# An antibody Fv against an alphaproteobacterial nuclease

The starting design is a 228-residue antibody Fv that sits across a helix of its target, a nuclease from Alphaproteobacteria (possibly just one domain of it).

Target sequence: MIALTLIVCLNAAPANCQSENVAFDGSIMQCAMFGQAAAIQHLQGRPKWHLKRYRCDTRRLTDA

Starting design: VH: QVQLVQSGAEVKKPGSSVKVSCKASGGTFKRYYDSWVRQAPGQGLEWMGGIVPFYGMTNYAQKFQGRVTITADESTSTAYMELSSLRSEDTAVYYCARYIVGKDTLRVIWGQGTMVTVSS VL: DIQMTQSPSTLSASVGDRVTITCRASRDVYFGLAWYQQKPGKAPKLLIYLASSLASGVPSRFSGSGSGTEFTLTISSLQPDDFATYYCQQFGGSGTFTFGGGTKVEIK

Folding the sequences together gives this model.
Amino acid sequence: MIALTLIVCLNAAPANCQSENVAFDGSIMQCAMFGQAAAIQHLQGRPKWHLKRYRCDTRRLTDA
Amino acid sequence: QVQLVQSGAEVKKPGSSVKVSCKASGGTFKRYYDSWVRQAPGQGLEWMGGIVPFYGMTNYAQKFQGRVTITADESTSTAYMELSSLRSEDTAVYYCARYIVGKDTLRVIWGQGTMVTVSS
Amino acid sequence: DIQMTQSPSTLSASVGDRVTITCRASRDVYFGLAWYQQKPGKAPKLLIYLASSLASGVPSRFSGSGSGTEFTLTISSLQPDDFATYYCQQFGGSGTFTFGGGTKVEIK
Repeated sequence: MIALTLIVCLNAAPANCQSENVAFDGSIMQCAMFGQAAAIQHLQGRPKWHLKRYRCDTRRLTDA
Repeated sequence: QVQLVQSGAEVKKPGSSVKVSCKASGGTFKRYYDSWVRQAPGQGLEWMGGIVPFYGMTNYAQKFQGRVTITADESTSTAYMELSSLRSEDTAVYYCARYIVGKDTLRVIWGQGTMVTVSS
Repeated sequence: DIQMTQSPSTLSASVGDRVTITCRASRDVYFGLAWYQQKPGKAPKLLIYLASSLASGVPSRFSGSGSGTEFTLTISSLQPDDFATYYCQQFGGSGTFTFGGGTKVEIK
């Protein structure tokens, strides 16, 4: 599993953002290429929010 | 085994539009990304945009936003790139490229290129 | 769009030389970087993906390194077949896949 980190923001208040971690079932290359689509699926029940960006990042697991 | 065959060369006048096709044969893949890249004579590679057909999602380079439309027809295994309001600077070879993304592998299949010449 | 700055734009080298090409991203692209080789009149050929993974059929004299914003392609011992133009391409999670400006490797 790859950690797919999302930055999501409110449509009505675009400066109000939060970071969310989603498990991505695939390789880091698959996450890099398809992570945007996976993020949009994650947000389907949350129409007040939009995706600002995503990151496929395993580097955080190795930081002390 | 997978091949991308592009439509033939075109000569266009300034202000017109061009639509280049890219037909895939020799395999089926669920998770792939089709990209459009151009190269003007003597210049580098320039990414124009791409499409994830499984999700129907497109992204465009900011430079081409508003002039480029990328679509896919799953029934004919064909992708299209349409560039409008053509100028002489749009003279280039236009490539389609398919990124086939495996678990730990990447394959990039390129079309043969389509020369588009914009002249009066 | 993430901008990719590639250096040098041109280099002259002899067969047997060690060649190093750099690519810098305008923001963190993590490991989402590929390298391509292109010869005149031909479509590009994938060399390296995920910064350091060698593509199938590519000679082991090619290697890639780096992460985040700085990346290198190294040819350990330049061969006659390696005189070409090299491009980096980023996949850094913005949904765009921009190329660097290219590095032409010429015979000295």

Numbering is sequential along each chain. Binder residues are marked heavy or light, and all others belong to the target. Every structure and outcome here is a computed prediction, untested by experiment.

CDR-H3 covers Met29, Gln30, Met33 and Phe34 on the helix, while light Phe91 and Phe97 also meet Met33. CDR-H2 extends to Gln36 and Ala37. Along a neighbouring strand, light Tyr30 rests against Asp57 and Thr58, and light Arg27 lies near the like-charged Arg53.

## Trial 1: heavy K103Y

Heavy K103Y is predicted to leave binding about the same. In CDR-H3, tyrosine keeps lysine's backbone hydrogen bond to Ser27 and adds packing on Gly26 and Ser27, to no evident benefit. The starting design remains the incumbent, the best so far.

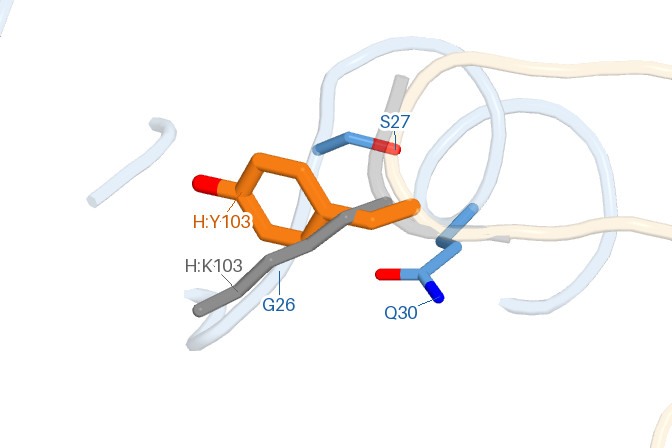
Heavy K103Y near Gly26, Ser27 and Gln30, with the old side chain gray, the new one orange and target residues blue. Here and below, any dashes link polar atoms that lie close in one sampled model; the text goes by what most predictions agree on, which may be fewer bonds.

## Trial 2: heavy Y99M + V101L

Heavy Y99M + V101L makes little difference to predicted binding and is dropped. Heavy Met99 still meets Met33, and heavy Leu101 covers the same four helix residues as valine. Hydrogen bonds to Ser27, Gln30 and Gln36 disappear, yet the hydrophobic cover survives, which may be what counts.

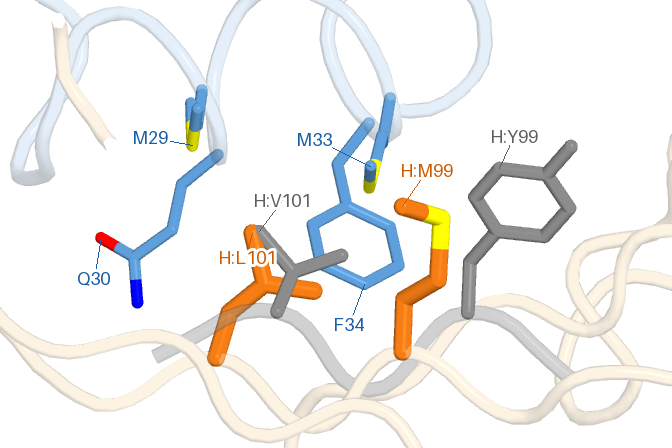
Heavy Y99M + V101L beside Met29, Gln30, Met33 and Phe34.

## Trial 3: light L50M

With light L50M, predicted binding holds level, so the incumbent stays. Methionine in CDR-L2 touches Ile28 and Met29 as leucine does, suggesting that either nonpolar side chain serves.

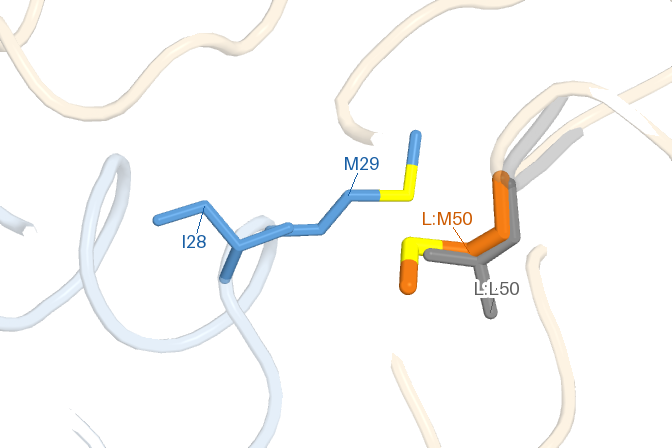
Light L50M by Ile28 and Met29, with the old binder overlaid on the new pose.

## Trial 4: light G32L

Light G32L is predicted to improve binding and becomes the incumbent. Glycine at this CDR-L1 position makes no steady contact, whereas leucine reaches Ala32, plausibly filling space beside that small side chain. Light Ser94 also begins to pack on Arg53 and Tyr54 and to hydrogen bond with the Tyr54 backbone, so part of the benefit may be indirect.

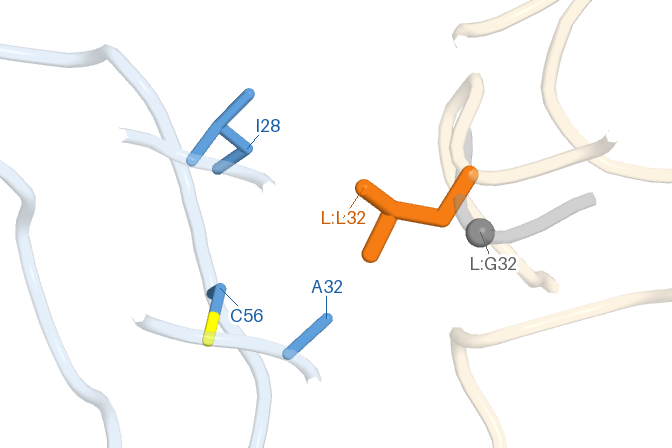
Light G32L among Ile28, Ala32 and Cys56.

## Trial 5: heavy Y55T + light F91Y

Heavy Y55T + light F91Y is predicted to impair binding and is discarded. Heavy Tyr55 in CDR-H2 lies against Phe34 and Ala37, but the shorter threonine only grazes Ala37. Light Tyr91 keeps phenylalanine's contacts with Met29 and Met33 while bringing a hydroxyl to a nonpolar patch. Heavy Tyr33 also leaves Met33. Either change could be responsible.

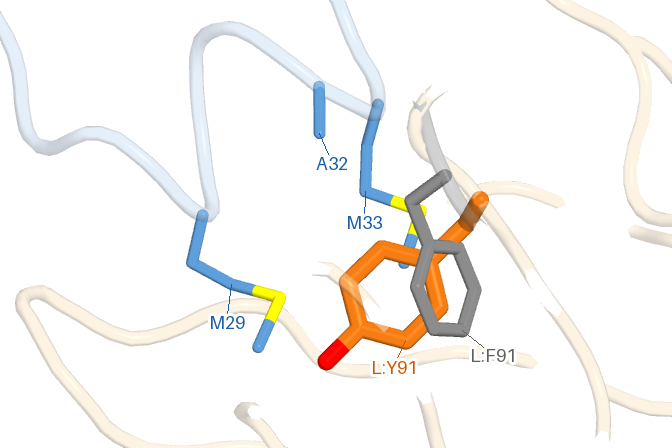
Light F91Y next to Met29, Ala32 and Met33.

## Trial 6: heavy Y33R + V52L + light G93Y

Together, heavy Y33R + V52L + light G93Y are predicted to improve binding, and all three enter the incumbent. Heavy Arg33 in CDR-H1 retains tyrosine's packing on Met33 and adds a hydrogen bond to its backbone. Heavy Leu52, like valine, touches Phe34. In CDR-L3, light Tyr93 lies against Arg53, where glycine makes no steady contact, and aromatic rings often pair well with arginine. Light Asp28 also gains a salt bridge to Arg59. The credit cannot be divided among the changes.

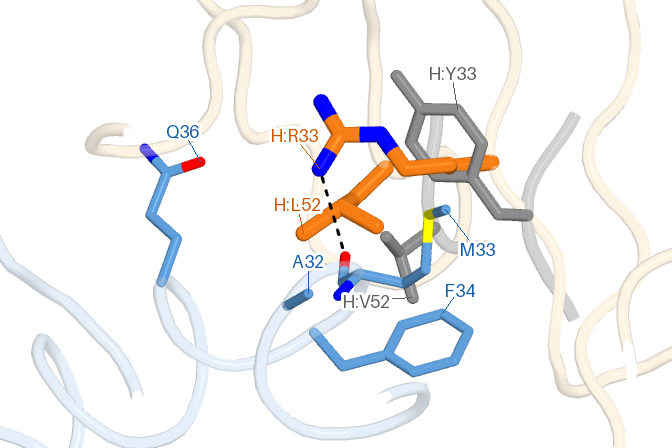
Heavy Y33R + V52L around Ala32, Met33, Phe34 and Gln36.

## Trial 7: heavy T58D + L106M + light S94G

The combination heavy T58D + L106M + light S94G is predicted to impair binding and is set aside. Heavy Asp58 gains a backbone hydrogen bond to Gln36, which threonine hardly reaches, but heavy Met106 keeps only Met29 of leucine's two methionine partners. Light Gly94 preserves the backbone pairing with Tyr54 while giving up serine's side-chain hydrogen bond and its packing on Arg53. Light Gly95 loses its bond to Tyr54 too. A looser hold on helix, strand or both could explain the decline.

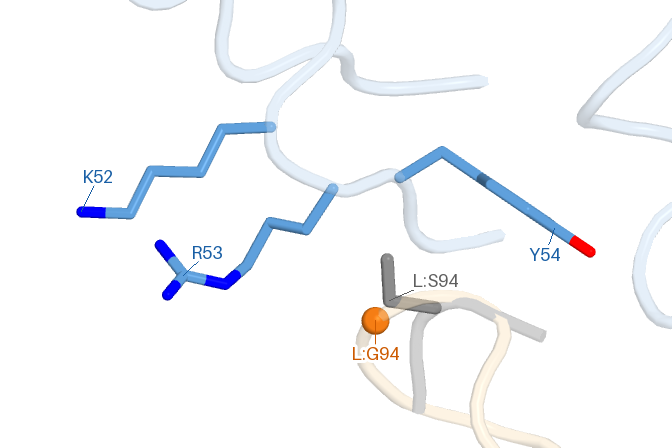
Light S94G alongside Lys52, Arg53 and Tyr54.

## Trial 8: light D28T

On its own, light D28T is predicted to impair binding. Aspartate in CDR-L1 forms salt bridges with Arg55 and Arg59, while neutral threonine finds no steady partner. This basic patch appears to reward a negative charge, and the incumbent keeps it.

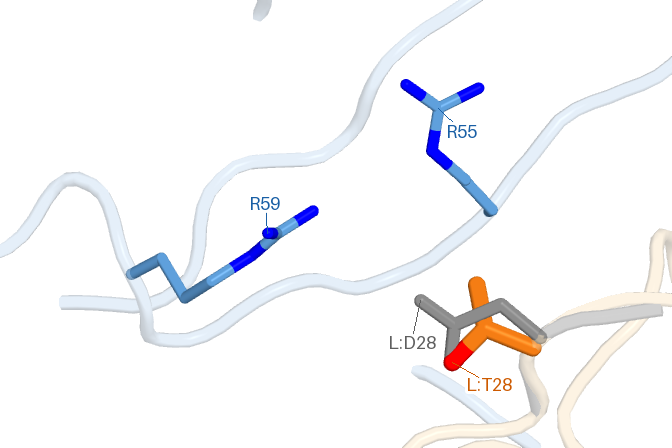
Light D28T with Arg55 and Arg59.

## Trial 9: light Y30F

Predicted binding is essentially unchanged by light Y30F, which is not kept. Tyrosine touches Ile28, Asp57, Thr58 and Arg59 and hydrogen bonds to Thr58. Phenylalanine retains only the packing on Thr58 and Arg59, so the hydroxyl seems dispensable.

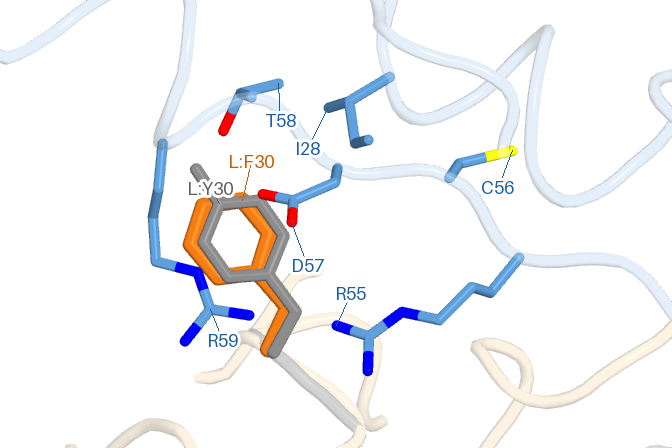
Light Y30F near Ile28 and the stretch from Arg55 to Arg59.

## Trial 10: heavy N59S + L106A + light D28Q

Heavy N59S + L106A + light D28Q is predicted to impair binding severely and is dropped. Heavy Ser59 loses asparagine's hydrogen bond to Gln36. Heavy Ala106 just brushes Met29, where leucine covers both Met29 and Met33, and light Gln28 forfeits both salt bridges. Trial 8 suggests that the lost charge contributes, and thinner cover over the methionines may add to the cost.

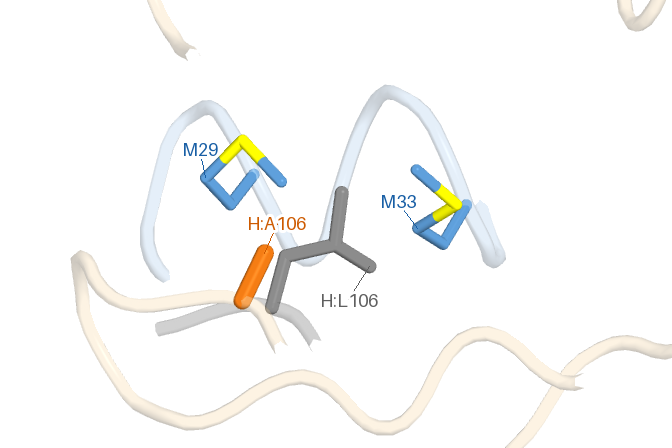
Heavy L106A facing Met29 and Met33.

## Trial 11: heavy K103G + light Y30L

The pair heavy K103G + light Y30L is predicted to improve binding and gives a new incumbent. Heavy Gly103 keeps the backbone bond to Ser27, and neighbouring heavy Asp104 gains its own hydrogen bond there, perhaps because glycine lets the loop adjust. Light Leu30 holds Ile28 and Asp57 but releases Thr58 and Arg59, while light Phe31 takes up Thr58. Neither change is tested alone.

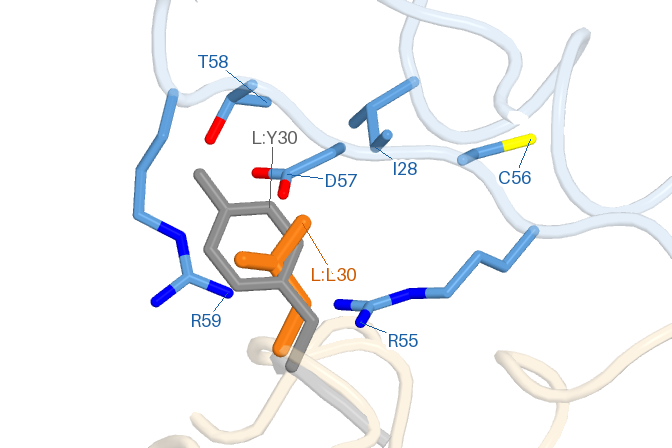
Light Y30L with Ile28 and residues Arg55 through Arg59.

## Trial 12: light S94R

Light S94R is predicted to impair binding, so serine stays. Arginine still packs on Arg53 but sets one positive charge beside another. Both of serine's hydrogen bonds to Tyr54 vanish, as does the one from light Gly95, and light Tyr93 leaves Arg53. Repulsion and bulk probably unsettle the loop's pairing with the strand.

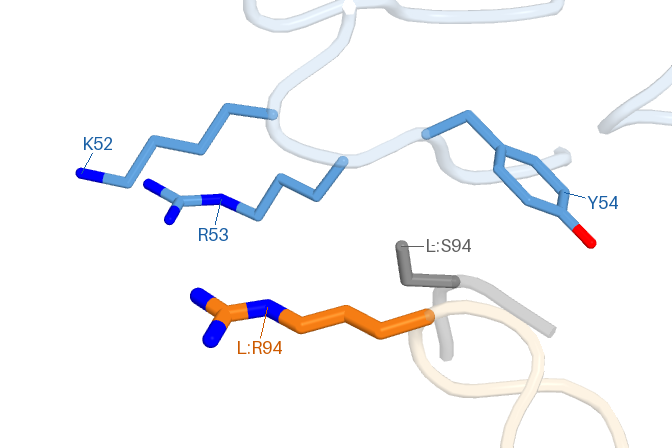
Light S94R beside Lys52, Arg53 and Tyr54.

## Trial 13: heavy D104M + light L32Y

Applying heavy D104M + light L32Y is predicted to impair binding, and the incumbent stands. Heavy Met104 trades aspartate's hydrogen bonds with Ser27 and the Met29 backbone for packing on Ser27 and Ile28. Light Tyr32 keeps leucine's contacts with Ile28 and Ala32 and also reaches Cys56, hydrogen bonding to its backbone. Light Leu30 loses Ile28. The contacts do not show which change is costly.

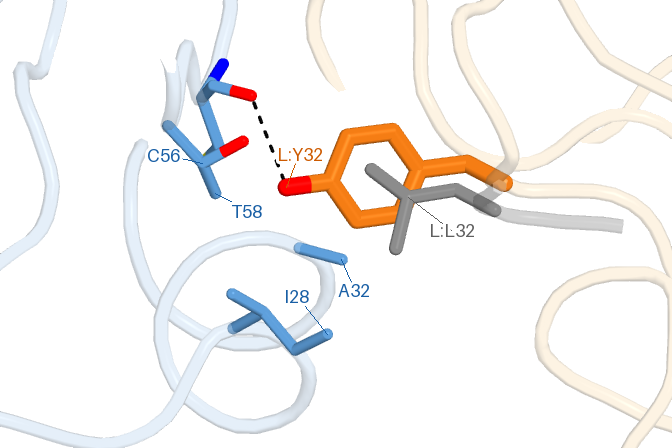
Light L32Y among Ile28, Ala32, Cys56 and Thr58.

## Trial 14: light F91L

Light F91L has no clear effect on predicted binding and is not adopted. Phenylalanine spans Met29, Ala32 and Met33, whereas leucine touches only Met33. Light Tyr49 picks up Met29, which may compensate.

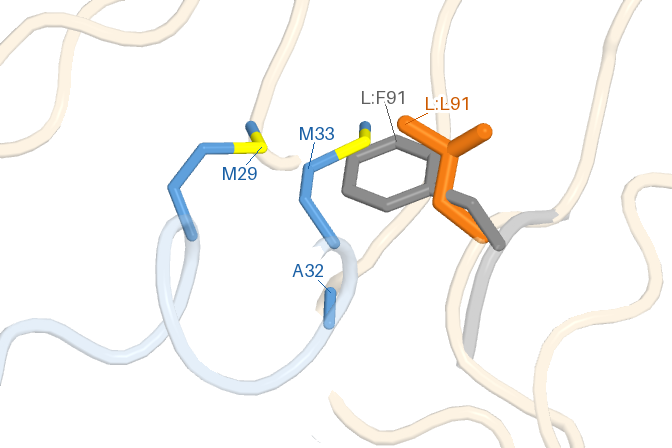
Light F91L by Met29, Ala32 and Met33.

## Trial 15: heavy T58S

Binding is predicted to stay much the same with heavy T58S, leaving the incumbent in place. Both residues bond to Gln36 through their backbone, so threonine's methyl group seems unimportant. Heavy Asn59 loses its bond to Gln36 without apparent cost.

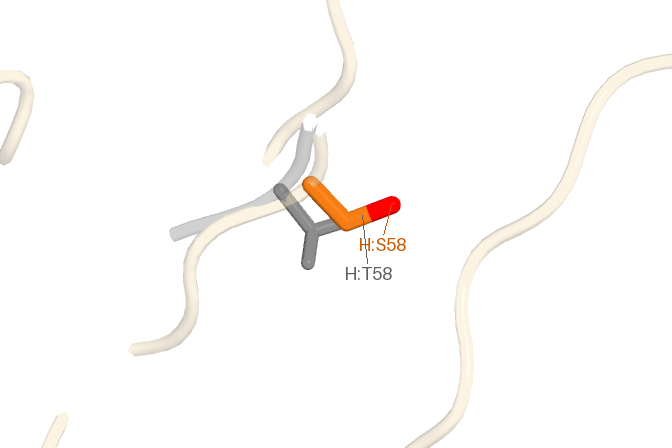
Heavy T58S, with no target residue near enough to draw.

## Trial 16: heavy D104R + light L32I

Heavy D104R + light L32I is predicted to be roughly neutral for binding and is not carried forward. Light Ile32 meets Ile28 and Ala32 just as leucine does. Heavy Arg104 loses aspartate's hydrogen bonds and only skims Ser27, Ile28 and Met29. Those bonds therefore look dispensable, hinting that the bulky tyrosine may be the problem in trial 13, although no trial isolates it.

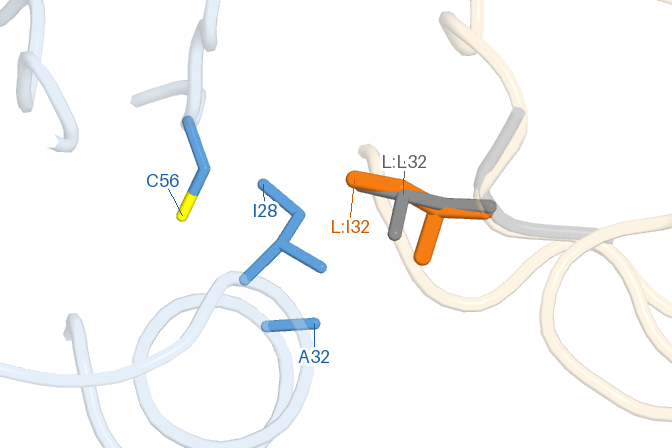
Light L32I near Ile28, Ala32 and Cys56.

## The final design

The best design is the incumbent from trial 11, carrying heavy Y33R + V52L + K103G and light Y30L + G32L + G93Y. It is predicted to improve binding greatly over the start, and its interface is modelled with confidence.

Final design: VH: QVQLVQSGAEVKKPGSSVKVSCKASGGTFKRYRDSWVRQAPGQGLEWMGGILPFYGMTNYAQKFQGRVTITADESTSTAYMELSSLRSEDTAVYYCARYIVGGDTLRVIWGQGTMVTVSS VL: DIQMTQSPSTLSASVGDRVTITCRASRDVLFLLAWYQQKPGKAPKLLIYLASSLASGVPSRFSGSGSGTEFTLTISSLQPDDFATYYCQQFGYSGTFTFGGGTKVEIK

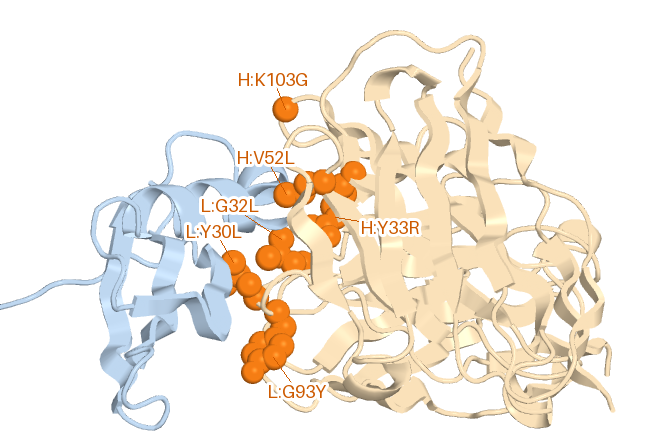
The final complex, with the target pale blue, the binder pale orange and side chains that differ from the start as orange spheres.

## What this target wants from a binder

The predictions favor nonpolar cover over the helix at Met29, Met33 and Phe34, supplied by heavy Leu52, Tyr99, Val101 and Leu106 and light Leu50, Phe91 and Phe97. Several of these tolerate other sizeable hydrophobic residues. Beside Ile28 and Ala32, light position 32 suits a branched aliphatic side chain, and leucine there is the only gain traced to a single change.

Along the basic strand, the predictions favor a negative charge at light 28 facing Arg55, and a small serine at light 94 that hydrogen bonds to the Tyr54 backbone. Light Tyr93 against Arg53, heavy Arg33 at the Met33 backbone, heavy Gly103 and light Leu30 are supported only as parts of combinations.

The clearest things to avoid are neutralizing light Asp28 and placing arginine at light 94. Shrinking heavy Tyr55 or Leu106 and putting tyrosine at light 32 or 91 are also suspect, though each is seen only alongside other changes.